The target is a haloacid dehalogenase from Thermofilum, or possibly one domain of it. The site is a helical surface that mixes nonpolar and charged side chains, and the design is a 72-residue minibinder. All structures here are predicted, and every change in binding is a computer model's assessment of them, not a measurement.

Target sequence: MAHVYREVKRRAELLEKLELAIPGYRGYKERELRREADRLIREHLLRLLEPAYRDFKSLMPLVAERAEMIQLYSQVQALFDRVIAKLRTASYGYSGFFDAVKIREAELDKLLEYDWSLVSSVEKLAKLAREAAASEPAKLGEALSSLRGELLAFEDLLRKREEILRGVAGGS

Starting binder sequence: SDEEEIKMYEKLAKKLMKKGSLSQIKILLQMVEYHLNKMDDDDSEEDKKKLKKLIKKLKKYLKENEDDEDDD

Co-folded model of the target and the binder:
Amino acid sequence: MAHVYREVKRRAELLEKLELAIPGYRGYKERELRREADRLIREHLLRLLEPAYRDFKSLMPLVAERAEMIQLYSQVQALFDRVIAKLRTASYGYSGFFDAVKIREAELDKLLEYDWSLVSSVEKLAKLAREAAASEPAKLGEALSSLRGELLAFEDLLRKREEILRGVAGGS
Amino acid sequence: SDEEEIKMYEKLAKKLMKKGSLSQIKILLQMVEYHLNKMDDDDSEEDKKKLKKLIKKLKKYLKENEDDEDDD
């Protein structure tokens, strides 16, 4: 009983935060709203990622002065490109999830957790990129390393979210 | 802008050819090739030409230096 109460309260809190951050987002419980929720979260993440990528690209002159950083810069660039491409082309193979009559409550809860974690992570990425663009040349390595670490975590969250969305397609 | 990024690629190539590893040159080549691939018909033909020229220069450098580890 205590476990169930905390799960329901946690779900309500996550949904409230997401609805506040993303106008029109209503989660995935109602079948007819699932595609809209997915579209809204992807568009929200892109809206923050694209300026962050622009801020990151502004570091290129510093890399020209510190050529040993080219590998780390290239790795961060590849990560930005990969996550942006995934968000722009998502939805393939998810119709099993979107149209399912019944989805387990645990999977709905995990999806909300991942969506909130993605929103939190993209806000951190945007902040890190802005700070890197304003930082001194001596901090270039630290800035790139921080961006790389957060982008890897963001990509892992996207993969885990995708596994939930695709897992329902195979089961029902 | 494309023009500003091309200037930075050229500056970086010059530095890496003087004092850099072949691995770093290969990374720069990949970056320049990716940039050119993302450009479309609306982008400056002069900028595309500069990128193609830089790619040829980087590939020539790699071909000339791959069989030799640099002199001691």

In the starting model, the binder's first helix lies against target Met60, Pro61, Val63, Ala64, Glu65, Ala67 and Ile70. Its second helix also meets Ile70 and extends past Gln71, Tyr73 and Ser74 to Asp81. This design is the first lead, and each variant is built from and compared with the current lead. All mutations are in the binder.

With E69D, computed binding is essentially unchanged. Binder position 69 lies in a loop, where neither glutamate nor the shorter aspartate keeps a steady contact with the target. The mutation is not retained.

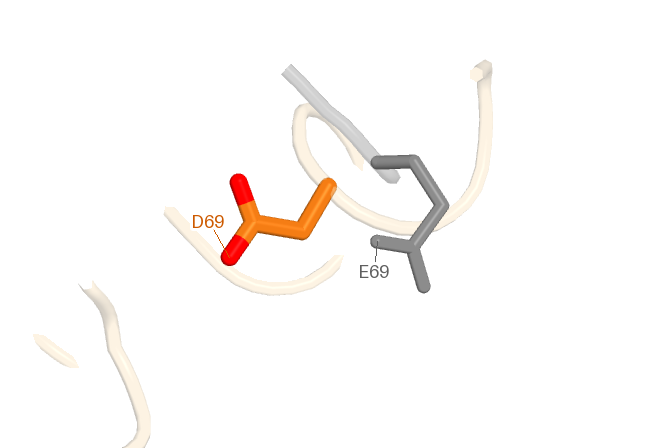
E69D has no target residue near enough to draw; close-ups show the old side chain in gray, the new one in orange and target residues in blue. The close-ups each come from a single predicted structure, whose polar contacts are dashed; some don't hold up in repeat predictions, and the text doesn't count them.

I27H gives a poorer predicted binder and is dropped. In the lead, Ile27 of the second helix packs against target Ile70 and Gln71, whereas the variant cannot be placed reliably. A flat, polar imidazole is probably a poor substitute for a branched hydrocarbon beside Ile70.

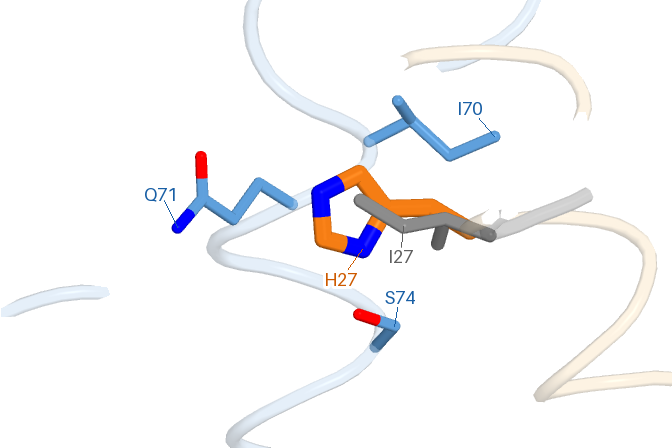
I27H beside target Ile70, Gln71 and Ser74.

When L12S and Q24F are combined, computed binding goes down, and the lead stands. Binder Leu12 covers target Val63, Ala67 and Ile70, and Gln24 also rests on Ile70. The variant's position is uncertain. Serine would leave much of that nonpolar patch uncovered and phenylalanine adds bulk, but their effects cannot be separated.

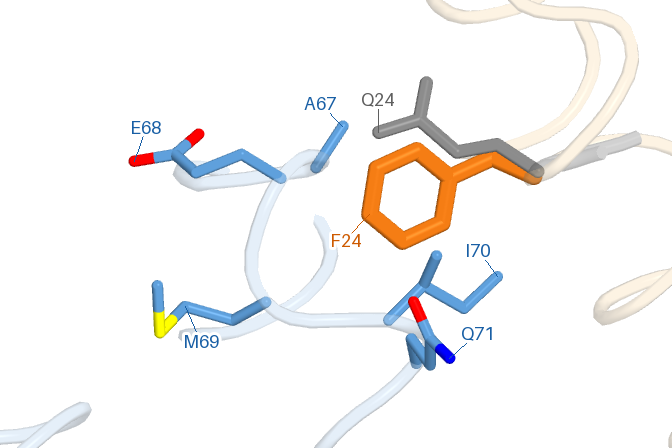
Q24F near target Ala67, Glu68, Met69, Ile70 and Gln71, with the variant superimposed on the earlier design's pose.

K59E leaves predicted binding about level and is not kept. Position 59, in the binder's third helix, has no persistent target contact with either residue, which likely explains why reversing its charge matters so little.

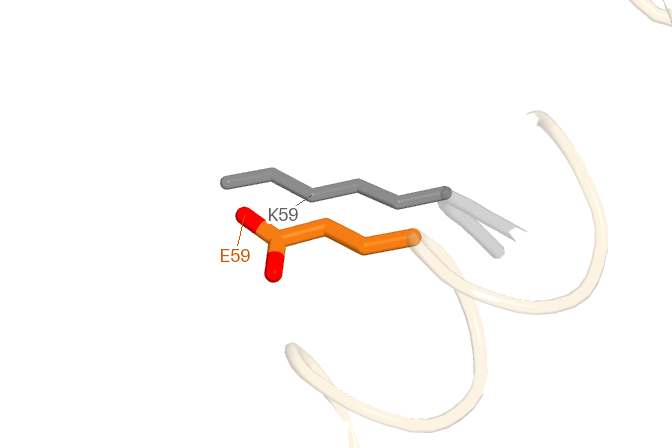
K59E, with no target residue close enough to show.

The variant carrying Y9G and K15H is a much poorer predicted binder and is set aside. In the lead's first helix, Tyr9 packs on target Met60, while Lys15 lies against Ala64, hydrogen-bonds to its backbone and forms a salt bridge with Glu65. No dependable binding arrangement emerges for the variant. Glycine removes the ring and tends to destabilize helices, and histidine is shorter than lysine and mostly neutral, so either could contribute.

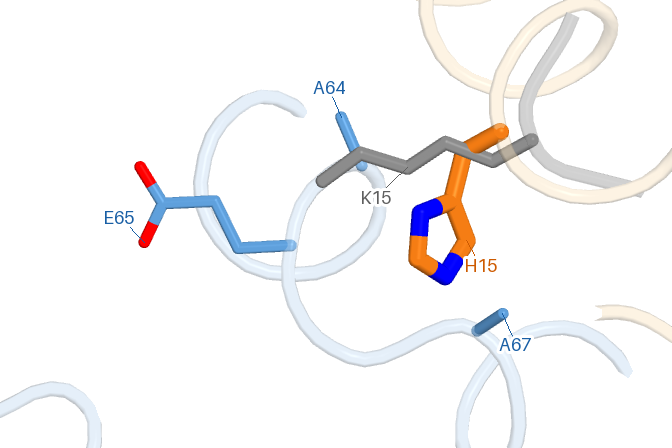
K15H beside target Ala64, Glu65 and Ala67.

For K15M with I27K, computed binding goes down sharply, and neither mutation is kept. The model again finds no convincing placement. Methionine cannot reproduce Lys15's salt bridge to target Glu65, and lysine at binder position 27 would bring a charge up to nonpolar Ile70.

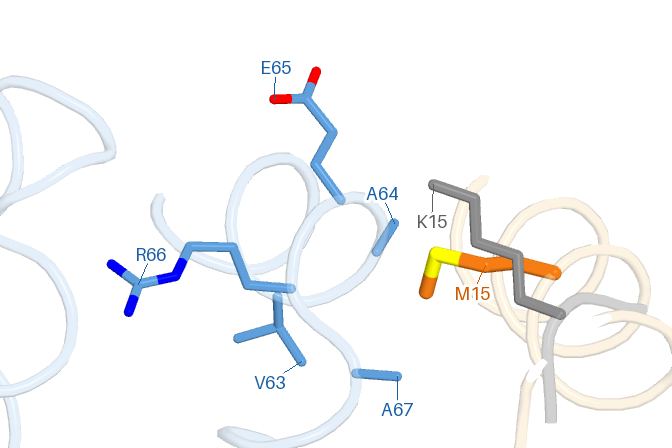
K15M with target Val63, Ala64, Glu65, Arg66 and Ala67.

K11S together with I27Q yields a poorer predicted binder, leaving the lead in place. Binder Lys11 packs on target Ala64 and also pairs with Glu65. The variant's contacts are unresolved, but serine lacks that reach and charge, and glutamine would make the partner of target Ile70 more polar.

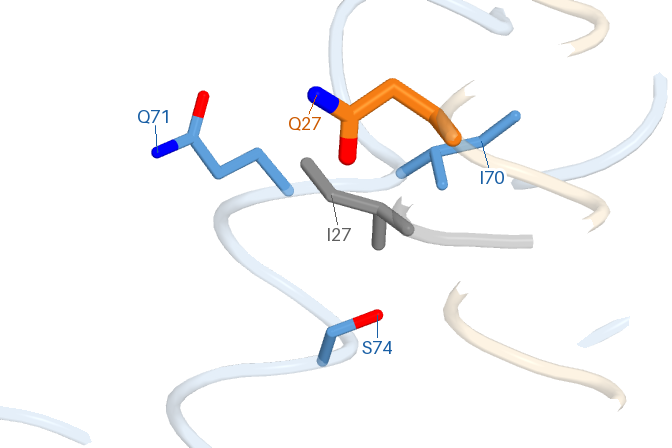
I27Q near target Ile70, Gln71 and Ser74.

Computed binding goes down with M31V, which is discarded. From the binder's second helix, Met31 reaches target Met60, Ile70, Tyr73 and Ser74, while the valine variant has no well-defined pose. Both side chains are nonpolar, so the loss suggests that methionine's length and flexibility matter here.

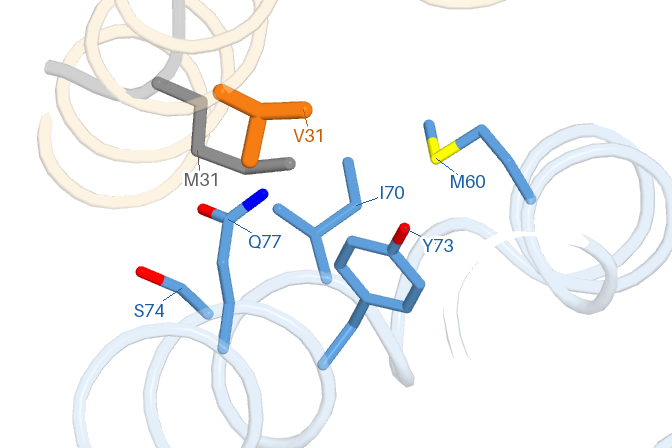
M31V among target Met60, Ile70, Tyr73, Ser74 and Gln77.

Y34N makes a better predicted binder and becomes the current lead. Binder Tyr34 packed against and hydrogen-bonded to target Asp81, but Asn34 holds no steady contact. Instead, binder Lys38, one turn along the second helix, gains a salt bridge to Asp81. Elsewhere, binder Leu12 loses touch with target Ile70, and Leu16 with Ala67. Removing the large ring may let the binder settle differently, although the contacts alone do not clearly explain the gain.

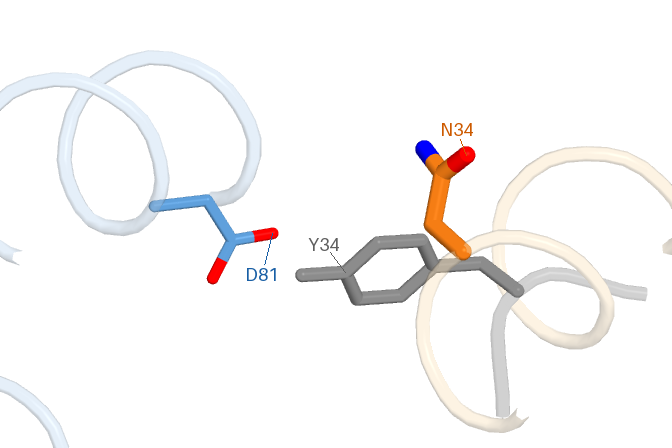
Y34N beside target Asp81.

With Q24F and I27V, computed binding goes down, so the Y34N design remains the lead. Its Gln24 packs on target Ala67 and Ile70 and hydrogen-bonds to the Ala67 backbone. Phe24 keeps the packing and reaches Glu68, but cannot form that bond. Binder Val27 still meets Ile70 and Gln71, with one carbon fewer than isoleucine. The lost bond, thinner packing or both may be responsible.

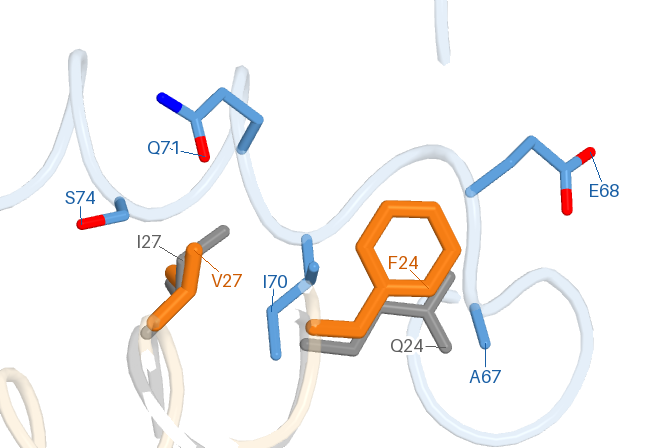
Q24F and I27V with target Ala67, Glu68, Ile70, Gln71 and Ser74.

Combining L28A and K38L sends computed binding up, and both pass into the new lead. Binder position 28 only grazes target Ile70, before and after. Leu38 still packs against target Asp81 but gives up the salt bridge, which therefore appears dispensable. Meanwhile, binder Tyr9 gains a hydrogen bond to target Gln77, Asn34 gains one to Asp81, and Leu12 returns to Ile70. The benefit may come from this wider adjustment and cannot be assigned to either mutation.

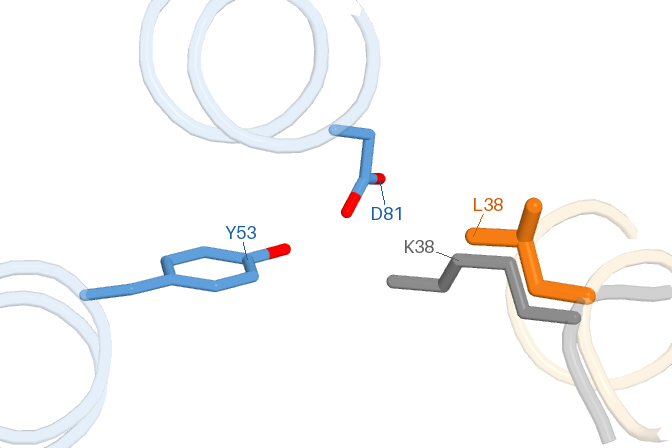
K38L near target Tyr53 and Asp81.

E5D with M8L produces a better predicted binder, and the pair is carried forward. In the first helix, Asp5 preserves Glu5's packing and salt bridge with target Lys57, and Leu8 covers target Met60 and Pro61 as Met8 did. The unchanged partners leave the gain unexplained, though shorter, less flexible side chains may make the same contacts at a lower entropic cost.

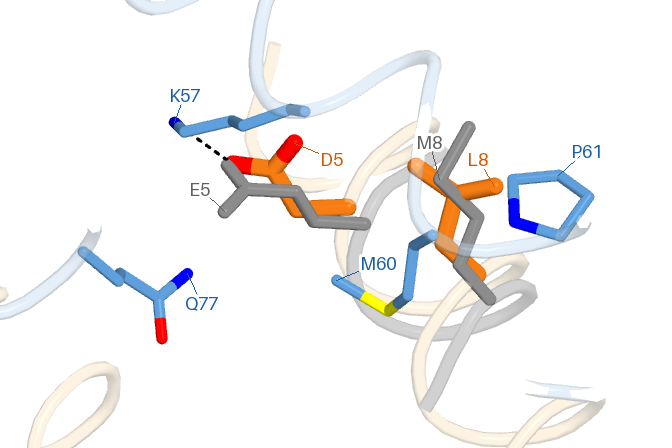
M8L and E5D with target Lys57, Met60, Pro61 and Gln77.

The I27N and A28D variant is a far poorer predicted binder and is not adopted. It has no reliable pose, whereas the lead sets Ile27 against target Ile70 and Gln71, with Ala28 just brushing Ile70. An amide and a carboxylate would probably be costly to strip of water beside this nonpolar residue.

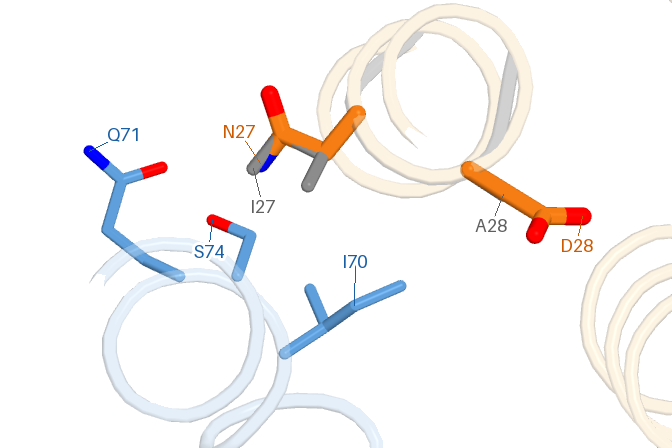
I27N and A28D near target Ile70, Gln71 and Ser74, with the variant overlaid on the earlier design's pose.

A28D paired with L38K drives computed binding down steeply, and the lead is unchanged. Binder Lys38 keeps the packing on target Asp81 and restores the salt bridge, while Asp28, like alanine, makes only slight contact with Ile70. The contacts do not account for so large a drop. Since earlier leads contained Lys38 and both Asp28 variants fare badly, the acid is the likelier cause, but it is never tested alone.

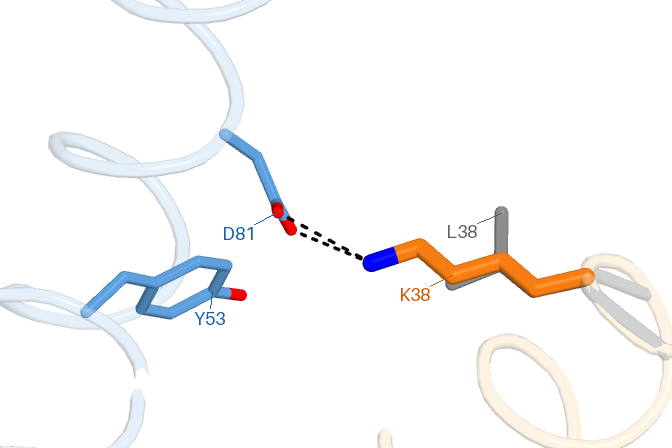
L38K near target Tyr53 and Asp81, with the previous binder superimposed on the new pose.

L12I plus K15E makes a much poorer predicted binder and is not taken up. Binder Ile12 retains target Met60 and Ala64 but exchanges Ile70 for Val63. Glu15 still packs on Ala64, yet loses the salt bridge and brings a like charge toward target Glu65. Repulsion is a plausible cause, possibly compounded by the shifted packing.

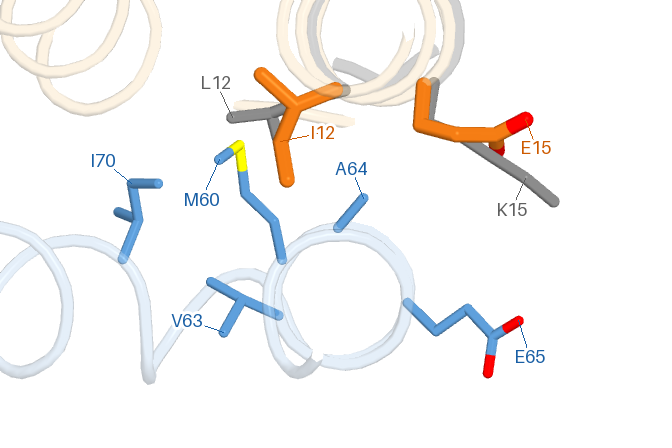
L12I and K15E with target Met60, Val63, Ala64, Glu65 and Ile70.

The best design overall carries E5D, M8L, L28A, Y34N and K38L. It is a far better predicted binder than the starting design, and its interface is modelled with confidence.

Final binder sequence: SDEEDIKLYEKLAKKLMKKGSLSQIKIALQMVENHLNLMDDDDSEEDKKKLKKLIKKLKKYLKENEDDEDDD

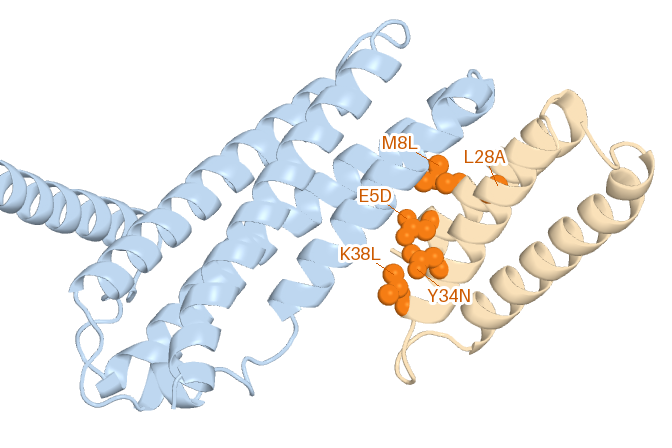
The final complex, with the target in pale blue, the binder in pale orange and side chains that differ from the start as orange spheres.

Against this target, the predictions favor nonpolar coverage of Met60, Pro61, Ala64, Ile70 and Tyr73, supplied by binder Leu8, Tyr9, Leu12, Ile27 and Met31. The single mutations support a branched hydrocarbon at position 27 and a long, flexible side chain at 31. Around this core, the preferred design has an acid at binder position 5 for target Lys57, a lysine at 15 for Glu65, and hydrogen bonds from Tyr9 to Gln77 and from Gln24 to the Ala67 backbone. Near target Asp81, asparagine is favored over tyrosine at binder position 34, and leucine serves at 38 without a salt bridge.

The predictions argue against polar or charged residues at binder position 27, shortening Met31 to valine, replacing the small Ala28 with aspartate, and giving up the positive charge at 15, although much of this evidence comes from paired mutations. The substitutions tried away from the interface, at binder positions 59 and 69, offer no predicted benefit.